A binder for this site on a bacterial BlaI family transcriptional regulator faces a chemical problem of two kinds. The target's helices present leucine, valine, isoleucine and methionine side chains, which favor burial away from water, alongside arginines and glutamates, which need water or a polar partner. One small protein surface has to accommodate both.

The target sequence is: MAKSKLLPLAEGQLEIMEIVWKGGEVTVGEVWKALSARRRVARNTVQTTLQRLKEQGWLHSRTDSHAHRYRAAVPREATVRNMLRRLVDVVFSGSTEGLLAALLDRRTVSPEEAARIRTLIDRAERKRP

The starting design, a 68-residue minibinder, is: MRMSKAAKADVRNLAKWVREGDDEVLDLFMDVLGLKLSPDERREAIRAFRRAFAAMGRRVDDDDDDDD

This is the structural model for those sequences.
């Protein structure tokens, strides 16, 4: 399956994917139980969401004798890389400097810390093969 | 800077993971940027980026409230 073409996960979908990534292979009941420990959610909503994630290419499923089991089709690492790449490419037009400026804003880090990080990045870029 | 709903969702998800102490997200970020840092430089960068991602997530949440 083409993993790089997946659209961003909504917050509720991400929460379910985290349960799947942690559990490896899970049933609807296991996901529902994990979510119910934190917030109210209908079991049918979980079932529908898992099926949608499968249809979108995020999950594979199999059925053994009494249970429908889901596992991740897309690893967590690939998901994170795709989010970061899209952020750089789409939001900052491929500009790592623009991304760094937004991340190292004065409201978040001290000017001294920002300057130090930019220096580290400049050194690393000059040393790249 | 104006972000689409998809980009805002990505920022929220990344910020959430960083808040939860997931250093893998920050390691992957440095990989995406092509940075090769010493262990000391890496630790310094992680601390700064952790705070920056958290702040960016808050700014995205504030923008959502205004857009409603």
């Amino acid at each position: 399956m083409a993993k790089s073409k997946l659209l961003p996960l909504a917050e509720g979908q991400l929460e379910i994917m985290e349960i799947v990534w942690k559990g490896g292979e899970v049933t609807v009941g296991e996901v529902w139980k994990a979510l119910s420990a934190r917030r109210r959610v209908a079991r049918n909503t979980v079932q529908t969401t898992l099926q949608r994630l499968k249809e979108q290419g995020w999950l594979h499923s199999r059925t053994d004798s009494h249970a429908h089991r889901y596992r991740a089709a897309v690893p967590r690492e690939a998901t994170v890389r795709n989010m970061l790449r899209r952020l750089v490419d789409v939001v900052f037009s491929g500009s790592t400097e623009g991304l760094l400026a937004a991340l190292l804003d004065r409201r978040t880090v001290s000017p001294e810390e920002a300057a130090r990080i930019r220096t580290l990045i400049d050194r690393a870029e000059r040393k790249r093969p | 800077m104006r972000m689409s709903k998809a980009a805002k969702a990505d920022v929220r998800n990344l910020a959430k993971w960083v808040r939860e102490g997931d250093d893998e997200v920050l390691d992957l970020f440095m990989d995406v940027l092509g940075l090769k840092l010493s262990p000391d430089e890496r630790r310094e960068a992680i601390r700064a980026f952790r705070r920056a991602f958290a702040a960016m997530g808050r700014r995205v949440d504030d923008d959502d409230d205004d857009d409603d």

All structures here are computed, as is every verdict that a change strengthens, weakens or maintains binding; nothing is measured.

The binder has three helices. In the starting model, the first lies against target Leu14, Glu18 and Met83, the second against target Val80, Arg81 and Leu84, and the third against target Leu103 and Ile117. Mutations always refer to the binder. Each variant is built on the best design so far, the incumbent, and compared with it.

The variant p.Trp17Tyr/p.Lys36Gly is predicted to bind worse than the starting design. In the binder's first helix, Tyr17 keeps the hydrogen bond that tryptophan makes to target Glu18, but the smaller ring no longer reaches target Met83. Glycine in the loop after the second helix gives up a faint touch on target Ala124 and probably adds flexibility. The pose shifts, and binder Lys16 loses its salt bridge to target Glu18. Either mutation could be responsible.

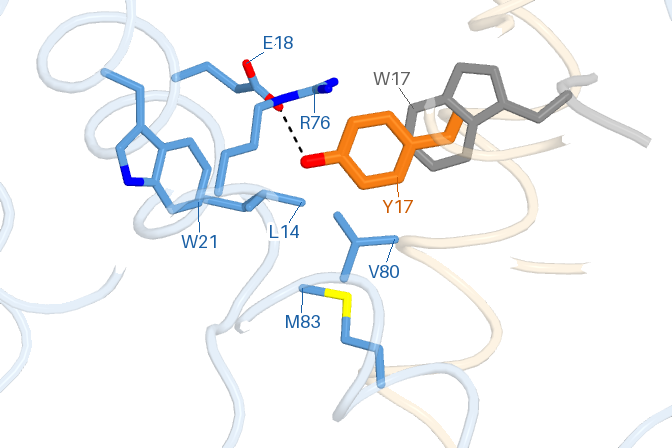
The p.Trp17Tyr site, with the old binder laid onto the new pose, shows the old side chain in gray, the new in orange, and target residues including Leu14, Glu18 and Met83 in blue. Each close-up shows one of several predicted models, with close polar atoms joined by dashes; the discussion ignores those that don't recur across predictions.

With p.Leu28Phe/p.Ala48Phe/p.Phe49Thr, the design is inferior by the score. Binder Phe28 meets the same target residues as leucine: Glu77, Val80 and Arg81. In the third helix, Phe48 keeps target Ile117 and trades target Glu113 for Val109. The clearest loss is next door, where threonine abandons the phenylalanine's contacts with target Leu100, Leu104 and Ile117. A short polar side chain is plausibly a poor substitute there.

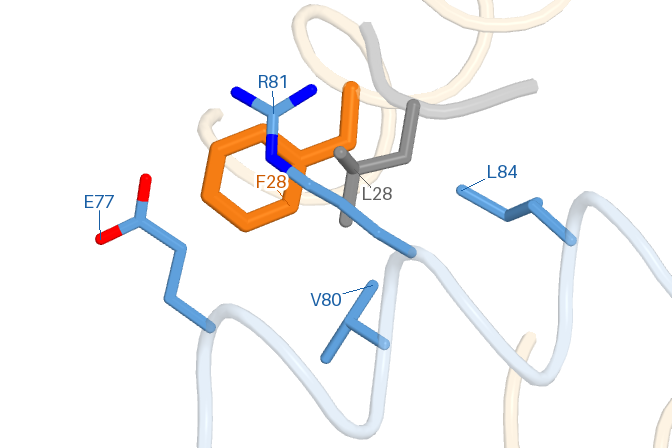
The mutation p.Leu28Phe is shown beside target Glu77, Val80, Arg81 and Leu84.

The combination p.Asp10Arg/p.Arg51Tyr/p.Ala52Val is predicted to bind far worse. It cannot be placed reliably on the target, so only the old contacts offer clues. Binder Asp10 pairs with target Arg86, binder Arg51 pairs with target Glu113, and binder Ala52 rests on target Leu103. The mutations remove both charge pairs, and arginine at position 10 would probably repel the aspartate's former partner.

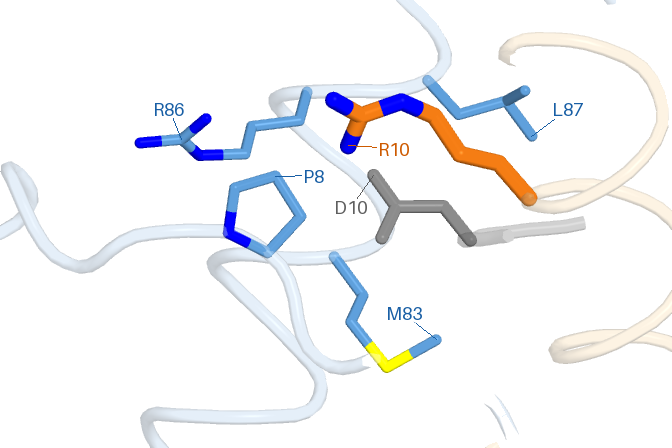
The site of p.Asp10Arg appears with target Pro8, Met83, Arg86 and Leu87.

The variant p.Leu28Tyr/p.Phe29Tyr/p.Arg51Ala is far inferior by the score, and its position on the target is uncertain. In the incumbent's second helix, Leu28 lies against target Val80 and its charged neighbors, while Phe29 sits among target Leu84, Leu99 and Leu103. Burying a hydroxyl among leucines, which offer it no side-chain hydrogen bond, could be costly. However, alanine at 51 also removes the salt bridge to target Glu113.

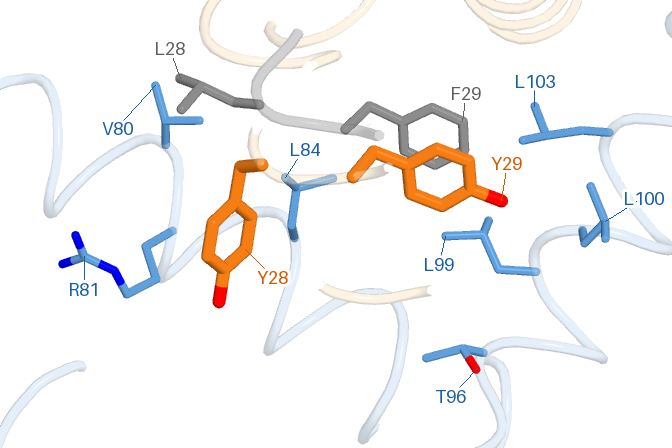
The sites of p.Leu28Tyr/p.Phe29Tyr are drawn with target residues including Val80, Arg81, Leu84, Leu99 and Leu103.

Predicted binding is far worse for p.Leu14Met/p.Asp22Tyr/p.Lys36Ile, which yields no trustworthy complex. Binder Leu14 normally nestles against target Met83 and Leu84, and the loop residue Asp22 pairs with target Arg76, whereas Lys36 hardly engages the target. A more flexible chain at 14 and the lost charge at 22 are both possible causes.

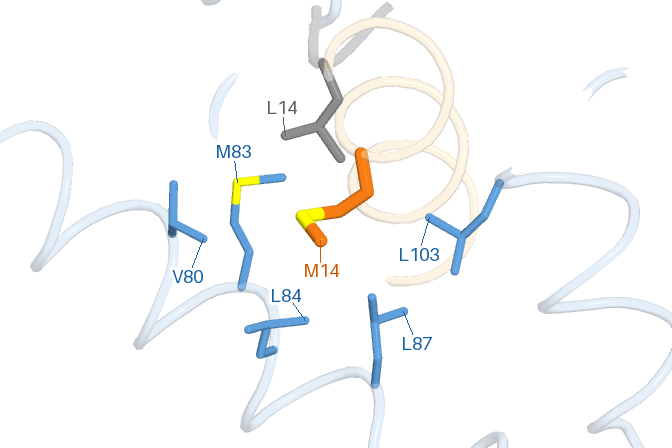
Target Val80, Met83, Leu84, Leu87 and Leu103 surround the site of p.Leu14Met.

The variant p.Arg12Lys/p.Glu44Leu is predicted to bind better. Neither side chain at binder position 12 holds a lasting contact, which points to position 44 in the third helix without isolating it. Glutamate there forms a salt bridge with target Arg116; leucine gives up that pairing but lies against target Glu113, Arg116 and Ile117. Charged residues have hydrocarbon stems, and leucine may profit from covering these together with the isoleucine. Both mutations enter the new incumbent.

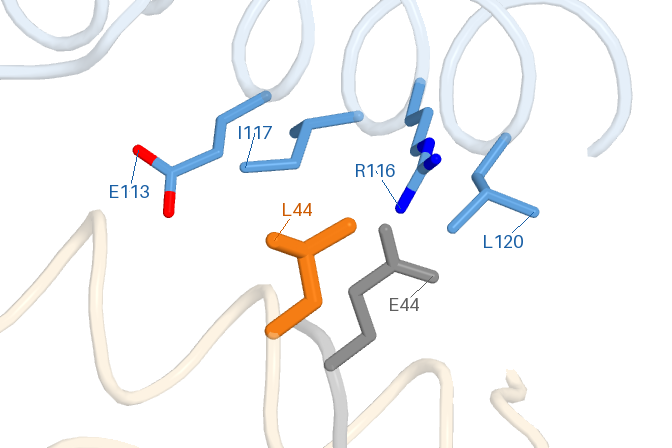
The mutation p.Glu44Leu is shown with target Glu113, Arg116, Ile117 and Leu120.

Adding p.Met3Phe/p.Asp61Arg leaves predicted binding about the same. Near the binder's amino terminus, a glancing contact with target Val91 becomes one with target Leu87, and position 61 has no settled partner with either charge. Neither position appears to contribute much in this setting, and the incumbent stays.

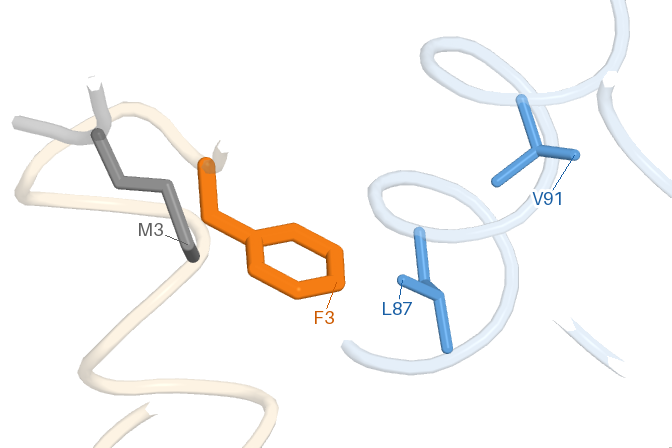
Target Leu87 and Val91 are drawn near p.Met3Phe.

By the score, p.Leu14Val/p.Leu35Phe/p.Phe49Tyr is far inferior, and no dependable pose emerges. Valine shortens the side chain that reaches target Met83 and Leu84, while phenylalanine enlarges a loop residue resting on target Ala124. Binder Phe49 has no persistent target contact in this incumbent, so any harm from its new hydroxyl might be indirect, perhaps through the binder's own fold.

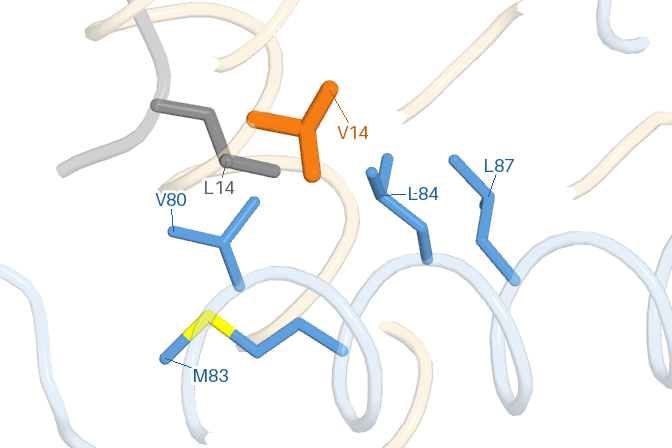
The site of p.Leu14Val is shown with target Val80, Met83, Leu84 and Leu87.

The pair p.Met1Leu/p.Asp10Ala is predicted to bind worse. The binder's first residue moves from target Val91 to Ala102. Alanine at 10 loses the salt bridge to target Arg86 and only grazes target Met83, which aspartate packs against. This supports a role for the carboxylate, although the terminal mutation may contribute.

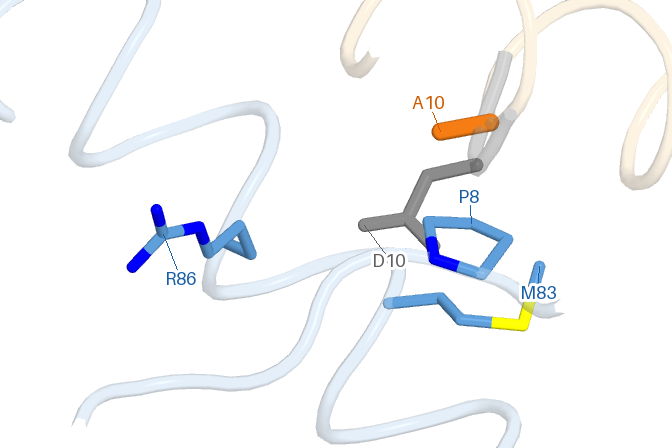
The mutation p.Asp10Ala appears beside target Pro8, Met83 and Arg86.

For p.Asp10Gln/p.Phe29Trp, the prediction is far worse binding, with no reliable placement. Glutamine can form hydrogen bonds but lacks the charge that complements target Arg86. Tryptophan may be too bulky for the space where binder Phe29 meets target Leu84 and Leu103. The two effects cannot be separated.

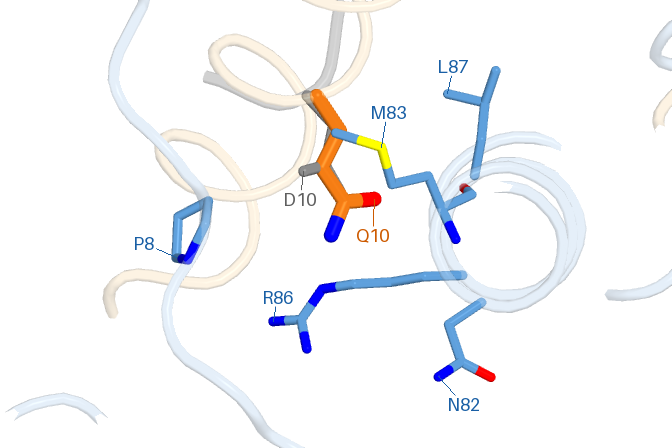
The site of p.Asp10Gln is drawn with target Pro8, Asn82, Met83, Arg86 and Leu87.

The variant p.Ala7Gly/p.Leu14Ile/p.Ala52Leu is roughly level with the incumbent by the score. Isoleucine, the same size as leucine, preserves the contacts with target Met83 and Leu84. Binder Leu52 keeps target Leu103 and adds target Ala102, and position 7 stays out of contact. Some contacts elsewhere disappear, so gains and losses may cancel. These mutations are not carried forward.

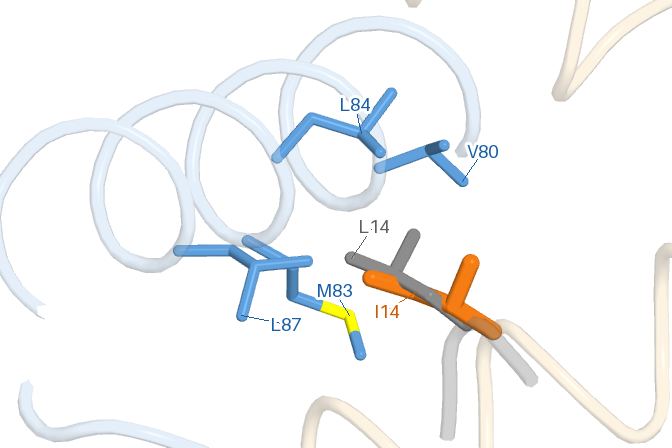
Target Val80, Met83, Leu84 and Leu87 frame p.Leu14Ile.

With p.Trp17Leu/p.Lys36Asp/p.Asp61Arg, the design is superior by the score. The contacts do not readily explain why. Binder Leu17 still touches target Leu14 and Glu18, but loses tryptophan's hydrogen bond and its reach to target Val80 and Met83. Binder Asp36 only brushes target Arg123, though an acid should suit that neighbor better than lysine, and binder Arg61 has no steady partner. Elsewhere, binder Val32 gains target Val88 and binder Met56 gains target Leu99, which may help. All three mutations pass into the incumbent.

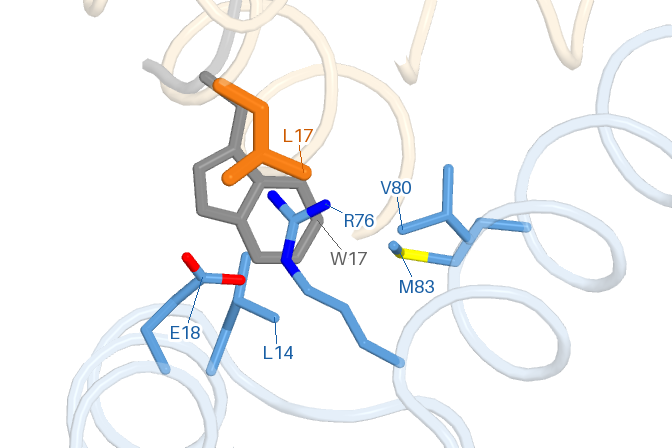
The mutation p.Trp17Leu is shown with target Leu14, Glu18, Arg76, Val80 and Met83.

The variant p.Arg2Asp/p.Asp22Trp is predicted to bind worse. Position 2 loses only a marginal contact with target Ser95. Tryptophan at 22 lies against target Arg76 and Val80, but that arginine loses its salt bridges to both binder Asp22 and binder Glu24. The added nonpolar surface apparently does not repay the lost charge pairing.

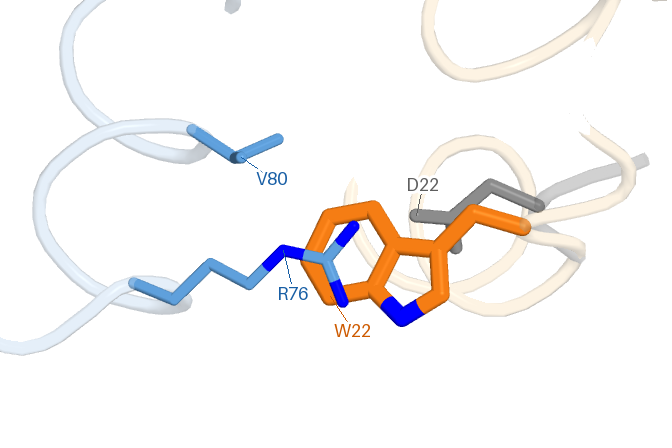
Target Arg76 and Val80 are drawn beside p.Asp22Trp.

Better binding is predicted for p.Glu24Lys/p.Asp36Glu/p.Ala48Val. Lysine at 24 leaves the interface, giving up a salt bridge to target Arg76 but also ending a close approach of like charges with target Glu77. Glutamate at 36, one methylene longer than aspartate, forms a salt bridge with target Lys127 and a backbone hydrogen bond to target Arg123. Valine at 48 keeps target Ile117 and adds target Val109. Each change could help, and the three are kept together.

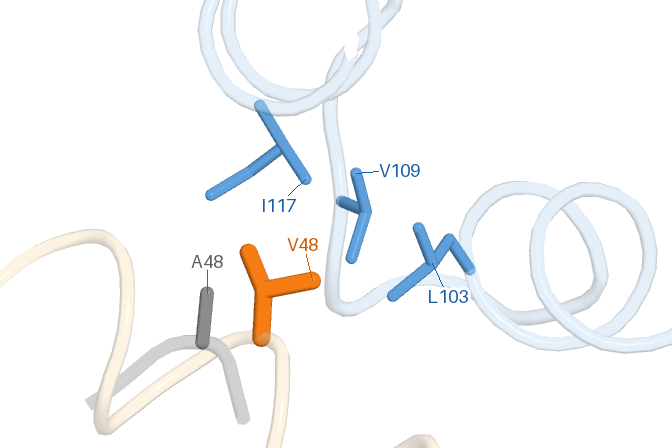
The mutation p.Ala48Val appears with target Leu103, Val109 and Ile117.

The pair p.Leu14Arg/p.Ala55Glu is far inferior by the score and gives no credible pose. Arginine brings a charge to the nonpolar contact with target Met83 and Leu84, where shedding water would probably be expensive. Binder Ala55 only skims target Ala102, making position 14 the likelier cause, though not a proven one.

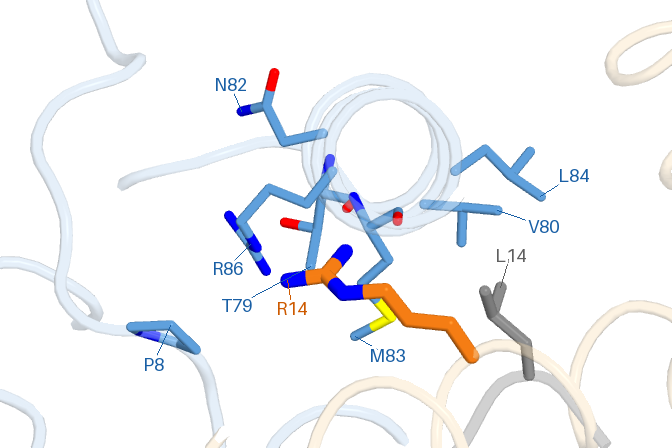
The p.Leu14Arg variant is laid onto the earlier design's pose, with target residues including Val80, Met83, Leu84 and Arg86.

The variant p.Asn13Leu/p.Arg51Gln is predicted to bind worse. Leucine at 13 retains target Leu14 and Met83 and adds packing against target Leu9 and Glu11, but cannot make asparagine's hydrogen bond to the backbone of target Leu9. Glutamine at 51 sits more firmly against target Thr108 than arginine does. Touching more residues, it seems, need not compensate for losing a well-placed polar bond.

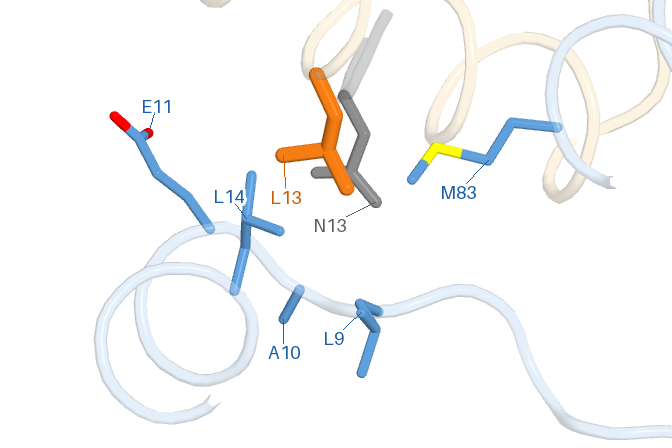
The mutation p.Asn13Leu is shown among target Leu9, Ala10, Glu11, Leu14 and Met83.

The best design overall is therefore the incumbent carrying p.Arg12Lys/p.Trp17Leu/p.Glu24Lys/p.Lys36Glu/p.Glu44Leu/p.Ala48Val/p.Asp61Arg relative to the start. It is predicted to bind far better than the starting design, and its interface is modelled with confidence.

Its sequence is: MRMSKAAKADVKNLAKLVREGDDKVLDLFMDVLGLELSPDERRLAIRVFRRAFAAMGRRVRDDDDDDD

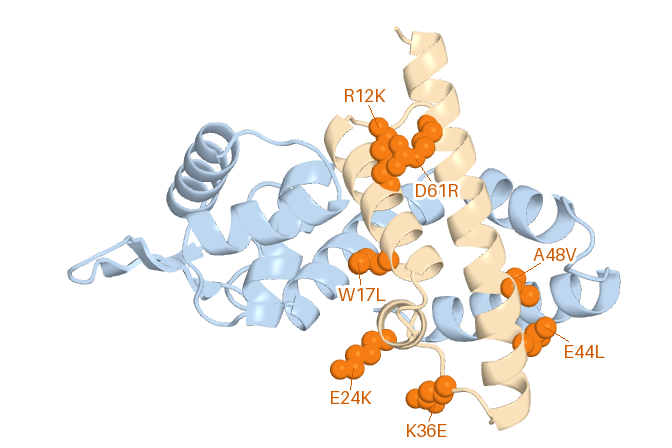
The whole final complex shows the target in pale blue and the binder in pale orange, with side chains that differ from the start as orange spheres.

The predictions favor a nonpolar center of closely matched side chains. Binder Leu14, Val25, Leu28, Phe29, Val32, Phe53 and Met56 cover the target helix bearing Val80, Met83, Leu84, Leu87 and Val88. Binder position 14 appears to suit leucine or isoleucine, and position 29 phenylalanine. On the third helix, leucine at 44 and valine at 48 extend the coverage around target Ile117, beside binder Phe49. Leucine suffices at binder position 17.

Around that center, the predictions favor polar groups with specific partners: binder Asp10 for target Arg86, binder Asp22 for target Arg76, binder Glu36 for target Lys127, and binder Asn13 for the backbone of target Leu9. In the final model, binder Arg61 also pairs with target Glu11.

Because every variant combines mutations, the warnings for single positions remain inferences. The predictions argue against removing the acids at binder positions 10 and 22, trading the hydrogen bond at 13 for nonpolar bulk, placing a charged, shorter or more flexible side chain at 14, enlarging the ring at 29, or introducing a hydroxyl at 49.